The target is a winged helix-turn-helix transcriptional regulator from Arcobacteraceae.

Target sequence: MKNDTSCLRTEINEELIENERKEISKLNDVFIKEAKIFSLLGSEVRLKIVYLLLKHEKLCVCDISDMIKMKQSPVSQHLRKLKDAGIFISKREGLQINYYISSSYKSELKKLFNFI

Starting minibinder sequence: MKTTPKELLEMAVEKGENEAKRIIKAGGFERHNWNLILQVYFDVADEYDEDFTDDEIDETFDEYVEIMEEIIEELKNQ

Computed backbone of the complex, before any changes:
Amino acid sequence: MKNDTSCLRTEINEELIENERKEISKLNDVFIKEAKIFSLLGSEVRLKIVYLLLKHEKLCVCDISDMIKMKQSPVSQHLRKLKDAGIFISKREGLQINYYISSSYKSELKKLFNFI
Amino acid sequence: MKTTPKELLEMAVEKGENEAKRIIKAGGFERHNWNLILQVYFDVADEYDEDFTDDEIDETFDEYVEIMEEIIEELKNQ
């Protein structure tokens, strides 16, 4: 095992470098999307909302508003951001709208709340 | 053609009032119905999402909420 304090390159592996450049380029949209998701989850308020929906399957804006003691309009803004990123979905069910965690994210989000 | 925040507000209020009237006719306006009114704004904003910054959408949303609170209170008193 080499302990290397600097990048000592005896030869250039051009194929490796070019292959990784191509792979990163192919994944660029994935990196952009994941960066957005982490940015959204870096909010105490939005983490509380995600926690509640992991626990309760579906909630409407007024339920969430009561549970976290926040007015419905700012709660609705947070929910829109989570929905636009694909983390949440919404369904109009009669005379109200209910929110759900997207099935695509449910397993990963549960892992994030393992500290509970 | 680029819409303005004032035009977004006017379109959203018109549609929001129609939705509120529909809800009242269907059985009255309850607290849990409010999310339908809020969604009208975001549906309209989504039609023009390339025209607006997030700040413009958020600021105009606050104005929409204030106007709709007044409209719904007036409709409930009819």

All structures and effects come from comparing computed models of the complex, and none is measured.

The first mutant carries Asn35Gly in helix 2 of the binder. Asn35 rests against target Val61, Gln96 and Ile97 and hydrogen bonds to the Ile97 backbone. With this swap, predicted association is strongly favored over that of the starting design, and the mutant becomes the parent for subsequent swaps. Gly35 only grazes target Val61, Gln72 and Ile97. A gain despite the lost hydrogen bond suggests that the asparagine crowds this spot and that glycine lets the helix seat more comfortably.

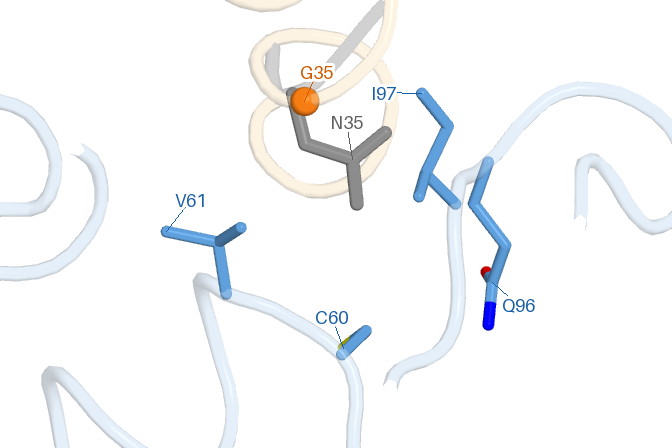
Asn35Gly, with the old residue in gray, the new one in orange and target Cys60, Val61, Gln96 and Ile97 in blue. These views use one predicted model apiece and draw its polar contacts as dashes; only those that persist from model to model count as bonds in the text.

Asn33Ile replaces a helix 2 residue that hydrogen bonds to the backbone of target Leu95. After this swap, the predicted affinity is lower, and the parent is kept. Ile33 makes no lasting contact with the target. Its branched, nonpolar side chain cannot form the hydrogen bond and apparently offers nothing in exchange.

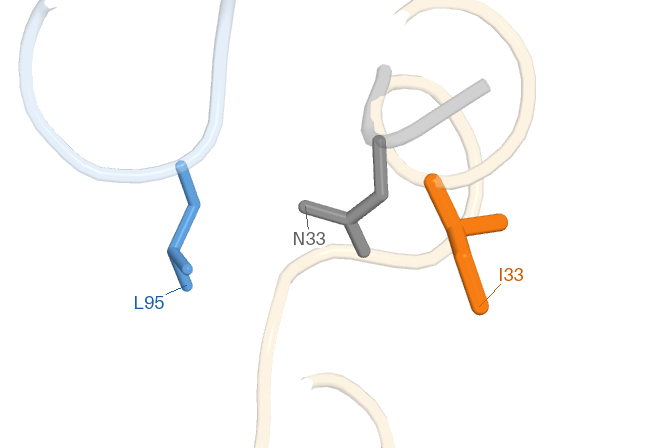
The binder's Asn33Ile swap beside target Leu95.

Ile23Glu alters a helix 1 residue that just brushes target Leu95. The binder bearing it is predicted to engage the target far less tightly than the parent does, so Ile23 stays. Glu23 has no stable target partner, and binder Asn33 loses its hydrogen bond to the Leu95 backbone. The isoleucine may support the local hydrophobic packing, a role for which a carboxylate is poorly suited.

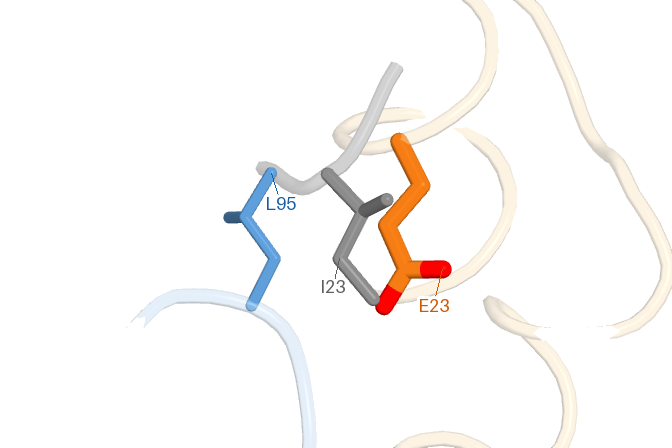
The binder's Ile23Glu swap, shown with target Leu95.

Arg31Gly removes a helix 2 side chain that lies against target Cys62 and forms a salt bridge with target Asp66. Arg31 also has a backbone hydrogen bond with target Gln72. Once the swap is introduced, the design becomes a much weaker binder in the model and is set aside. Gly31 retains only faint contact with Cys62 and Gln72. Losing both the charge pair and the packing probably accounts for this, and glycine may also loosen the helix.

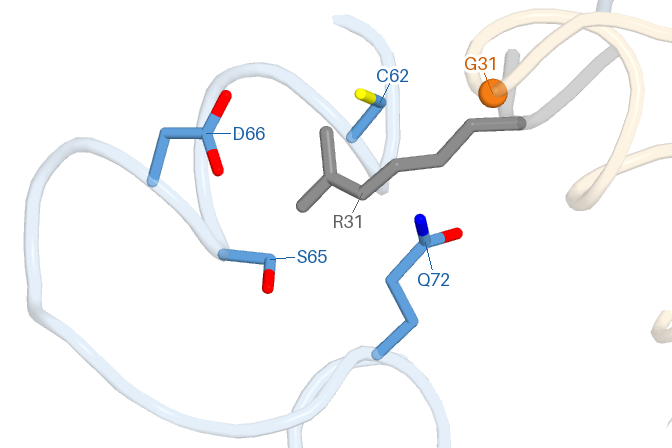
Arg31Gly with target Cys62, Ser65, Asp66 and Gln72.

Glu19Phe, in helix 1, replaces the salt bridge partner of target Arg92. In the prediction this mutant looks like a step backward, and Glu19 is retained. Phe19 leans on Arg92, but this particular ring apparently does not make up for the lost electrostatic attraction.

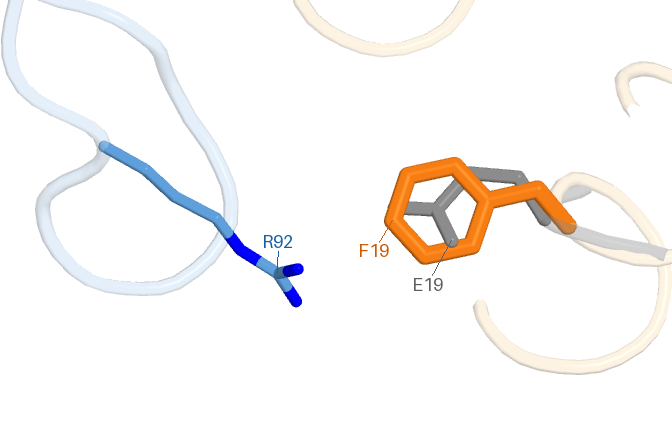
The binder's Glu19Phe swap next to target Arg92.

Asp58Tyr changes a helix 3 residue that forms a salt bridge with target Lys81. For this mutant, the computed association is on par with that of the parent, which stays in place. Tyr58 lies along target Gln77, Arg80 and Lys81, while binder Asp62 gains a hydrogen bond to Gln77. The new contacts seem roughly to offset the missing charge pair.

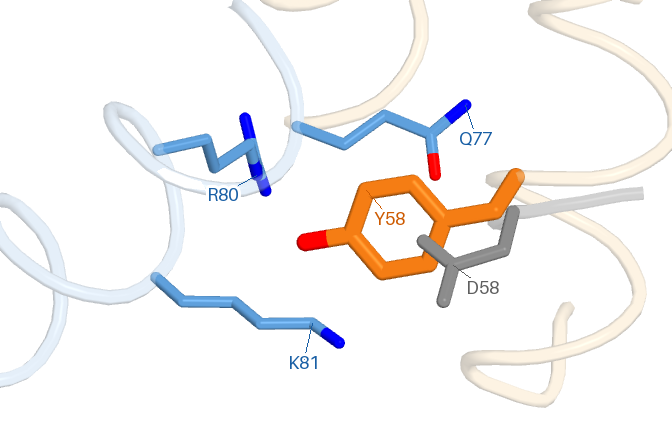
Asp58Tyr with target Gln77, Arg80 and Lys81.

Leu38Lys exchanges a helix 2 leucine that sits against target Gln72 and Ser76. After the swap, the expected affinity is far lower, and the lysine is not carried forward. The model cannot place this binder reliably, so no new contacts can be assigned. One plausible cause is the cost of burying a charge on a target surface already rich in lysine and arginine.

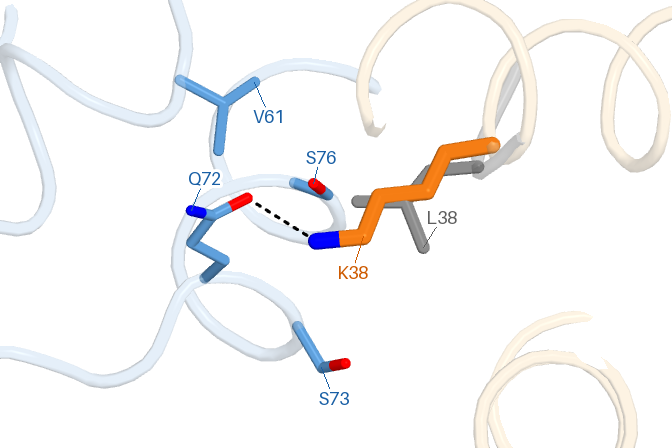
Leu38Lys with target Val61, Gln72, Ser73 and Ser76.

Asn33His returns to the binder asparagine that bonds to the backbone of target Leu95. This mutant is modelled to engage the target about as tightly as the parent does, and Asn33 remains. His33 rests on Leu95, and the neighboring binder His32 gains contact with target Cys62. Taken with the isoleucine result, this suggests that the hydrogen bond is dispensable provided other contacts replace it.

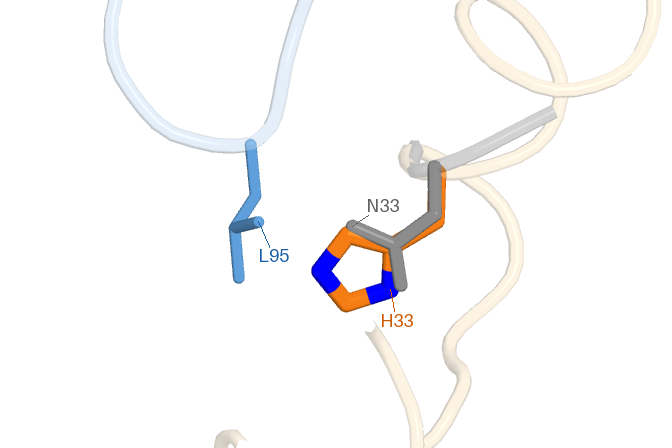
The binder's Asn33His swap beside target Leu95.

Leu36Phe enlarges a helix 2 residue nestled among target Arg92, Leu95, Gln96 and Ile97. With the phenylalanine in place, the design becomes a far weaker binder by prediction, so Leu36 is kept. Phe36 touches the same residues, but target Arg92 now pairs with binder Asp43 instead of binder Glu19. The ring may be too bulky or too flat for this site, forcing its surroundings to rearrange.

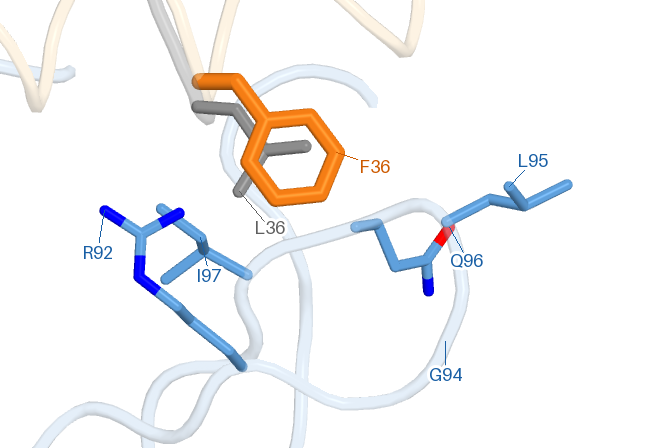
Leu36Phe with target Arg92, Gly94, Leu95, Gln96 and Ile97.

Gly35Trp puts an indole where the binder's glycine lightly meets target Val61, Gln72 and Ile97. The mutant looks like a large step backward in the model, and the parent is unchanged. No dependable binding arrangement emerges. This fits the idea that helix 2 runs too close to the target here to admit a large side chain.

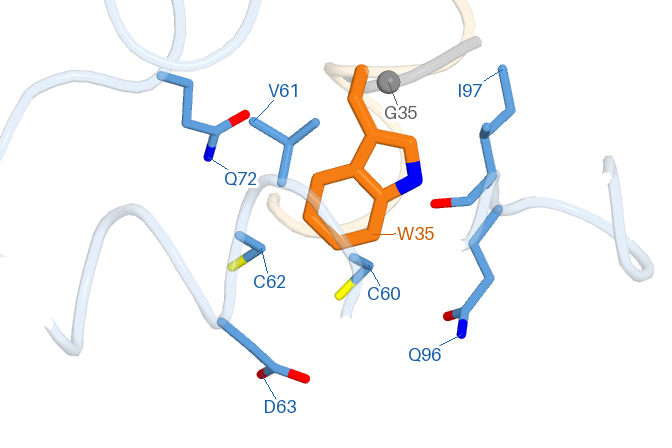
Gly35Trp with target residues including Val61, Cys62, Gln72, Gln96 and Ile97.

Phe42Trp changes a helix 2 ring that contacts target Ser76, Gln77 and Arg80. For the binder carrying it, predicted association is favored over that of the parent, and this mutant becomes the new parent. Trp42 stays against Gln77 and Arg80 and hydrogen bonds to Ser76, while binder Leu38 eases away from that serine. The likely advantage is that the indole preserves the aromatic surface while adding an NH donor that phenylalanine lacks.

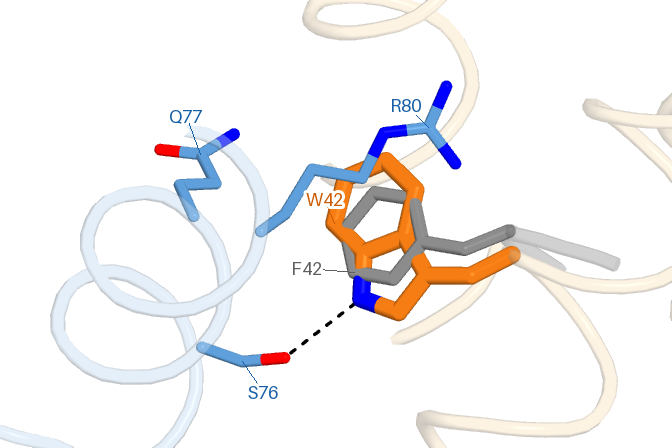
Phe42Trp with target Ser76, Gln77 and Arg80.

Leu36His places a polar ring at the binder position surrounded by target Arg92, Leu95, Gln96 and Ile97. After this swap, the computed affinity is much lower, and the leucine stays. His36 hydrogen bonds to Arg92 and the Leu95 backbone and still touches Leu95, Gln96 and Ile97. Binder Leu38 regains target Ser76, while binder Trp34 loses target Gln72. The new bonds probably fail to repay the cost of taking histidine out of water, and, as with phenylalanine, a flat ring may fit less well than leucine.

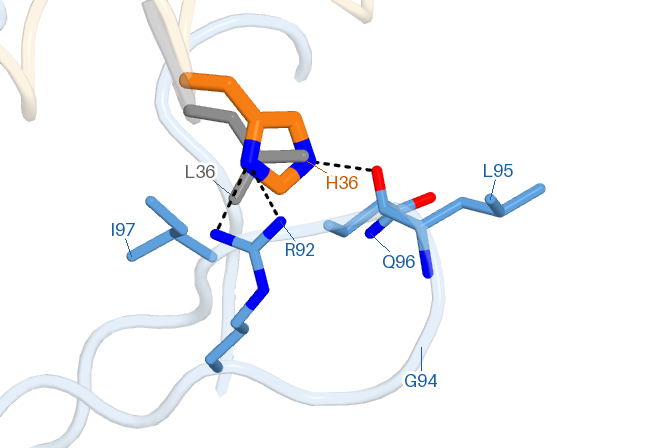
Leu36His with target Arg92, Gly94, Leu95, Gln96 and Ile97.

Glu19Trp substitutes a large aromatic for the binder glutamate paired with target Arg92. The binder bearing it is expected to engage the target about as tightly as the parent does, and the swap is not adopted. Trp19 only skims target Arg92 and Leu95. Binder Ile23 and Leu38 settle against target Leu95 and Ser76, respectively, and binder Gln39 hydrogen bonds to target Tyr99. Meanwhile, binder Trp34 and Leu36 lose their respective contacts with target Gln72 and Gln96. These shifts, unseen with phenylalanine, may on balance compensate for the salt bridge, although the two swaps have different parents.

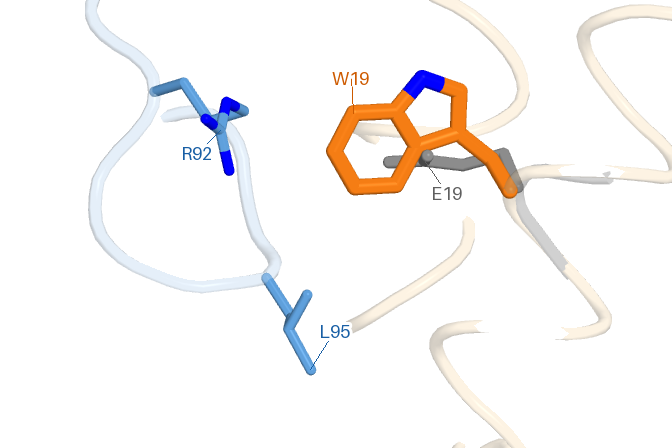
Glu19Trp with target Arg92 and Leu95.

Asp49Lys reverses the charge of a helix 2 residue with no persistent target contact. Once it is introduced, the design is predicted to be neither a tighter nor a weaker binder, and the parent stands. Lys49 likewise stays clear of the target, which probably explains the tolerance. The contact between binder Trp34 and target Gln72 lapses without evident cost.

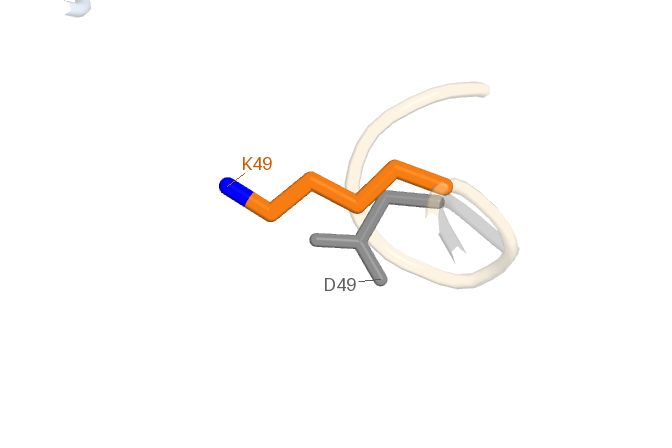
The binder's Asp49Lys swap, with no target residue near enough to be drawn.

Trp34Leu shrinks a helix 2 side chain that lies against target Gln72. The modelled result looks like a wash, so Trp34 is retained. Leu34 also reaches Gln72, and binder Leu38 recovers contact with target Ser76. A smaller hydrophobic residue appears sufficient here.

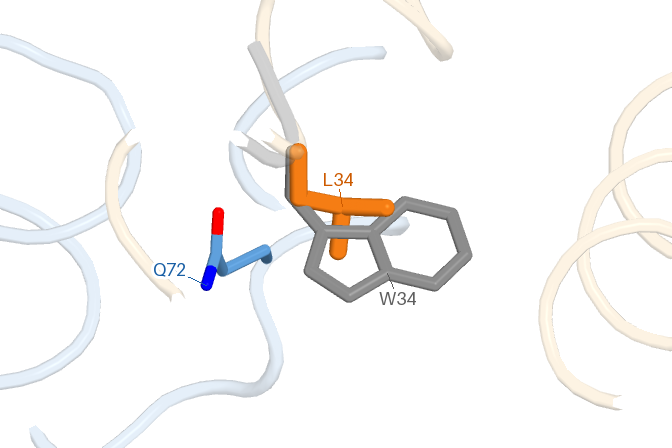
The binder's Trp34Leu swap next to target Gln72.

Leu38Phe replaces a binder leucine that, in the current parent, makes only glancing contact with target Val61, Gln72 and Ser76. For this mutant, computed association is favored over that of the parent, and the swap is carried forward. Phe38 sits firmly against those residues and also reaches target Ser73. The ring seems to fill space that leucine leaves open, without the charge that lysine brings.

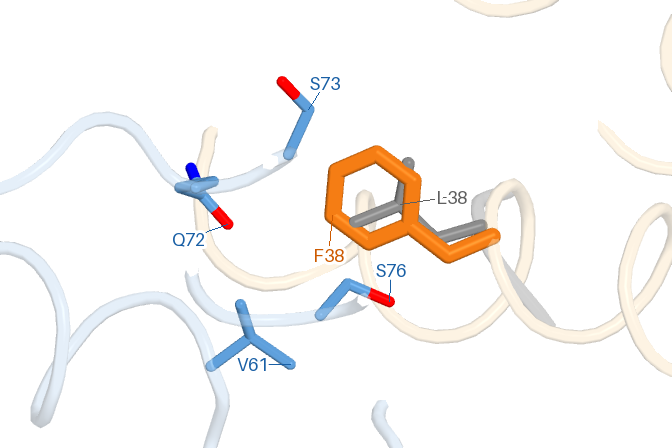
Leu38Phe with target Val61, Gln72, Ser73 and Ser76.

Gly35Val adds a short, branched side chain where the binder now just grazes target Val61 and Ile97. After the swap, the predicted affinity is far lower, and Gly35 is kept. Val35 presses on target Val61, Gln96 and Ile97, but binder Asn33 loses its hydrogen bond to the backbone of target Leu95. Given the asparagine and tryptophan results, even valine probably wedges the helix away from its preferred position.

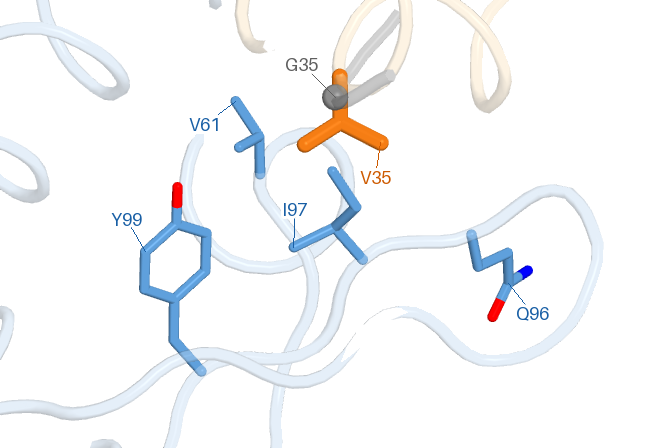
Gly35Val with target Val61, Gln96, Ile97 and Tyr99.

His32Tyr exchanges a helix 2 ring that rests on target Gln96. The binder bearing it is predicted to engage the target about as tightly as the parent does, and His32 remains. Tyr32 keeps the Gln96 contact, so either ring appears to serve. Binder Asp62 also gains a hydrogen bond to target Gln77, a change the local contacts do not explain.

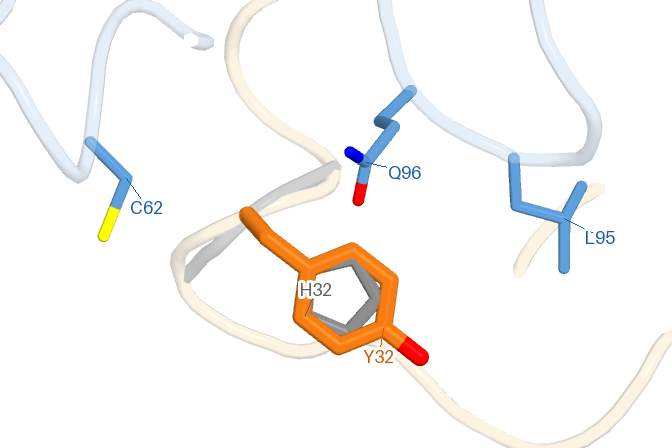
His32Tyr with target Cys62, Leu95 and Gln96.

The best design overall is Asn35Gly+Leu38Phe+Phe42Trp. It is predicted to bind far better than the starting design, and its interface is modelled with confidence.

Final sequence: MKTTPKELLEMAVEKGENEAKRIIKAGGFERHNWGLIFQVYWDVADEYDEDFTDDEIDETFDEYVEIMEEIIEELKNQ

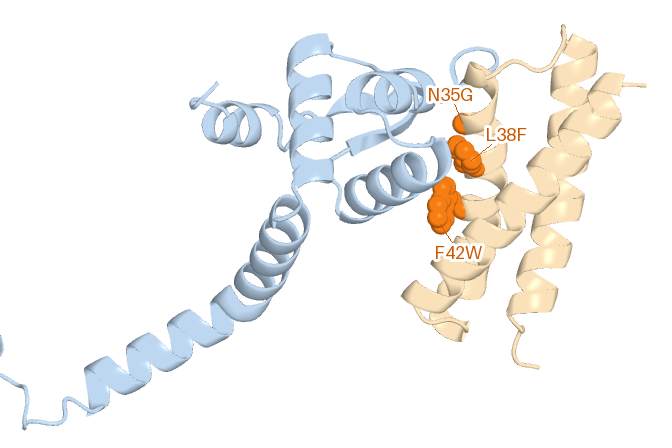
The final complex, with the target in pale blue, the binder in pale orange and the Asn35Gly+Leu38Phe+Phe42Trp sites as orange spheres.

Against this target, the predictions favor a binder whose helix 2 fits closely, with side chain size matched to each site. Binder position 35, facing target Val61 and Ile97, does best as glycine. Position 36 prefers leucine against target Arg92 and Leu95 through Ile97. Position 38 favors phenylalanine across target Val61, Gln72, Ser73 and Ser76, and position 42 favors tryptophan, which covers target Gln77 and Arg80 while bonding to Ser76. The models also strongly favor keeping binder Arg31 opposite target Asp66, and the hydrophobic binder Ile23 near target Leu95.

Other binder positions allow more choice. Glu19 and Asn33 make useful polar contacts that seem replaceable only when new contacts compensate, while positions 32, 34, 49 and 58 each tolerate the one alternative tried. In the final model, binder Gln39 meets target Ile97, binder Asp46 pairs with target Arg80 despite lying near target Asp84, and binder Phe61 and Val65 cover target Ser73, though no swap tests these positions.

The predictions argue against adding a side chain at binder position 35, placing a ring at 36, introducing glutamate at 23 or lysine at 38, and stripping the side chain from 31. At positions 35 and 36 in particular, they appear to favor a good steric fit over extra contacts or hydrogen bonds.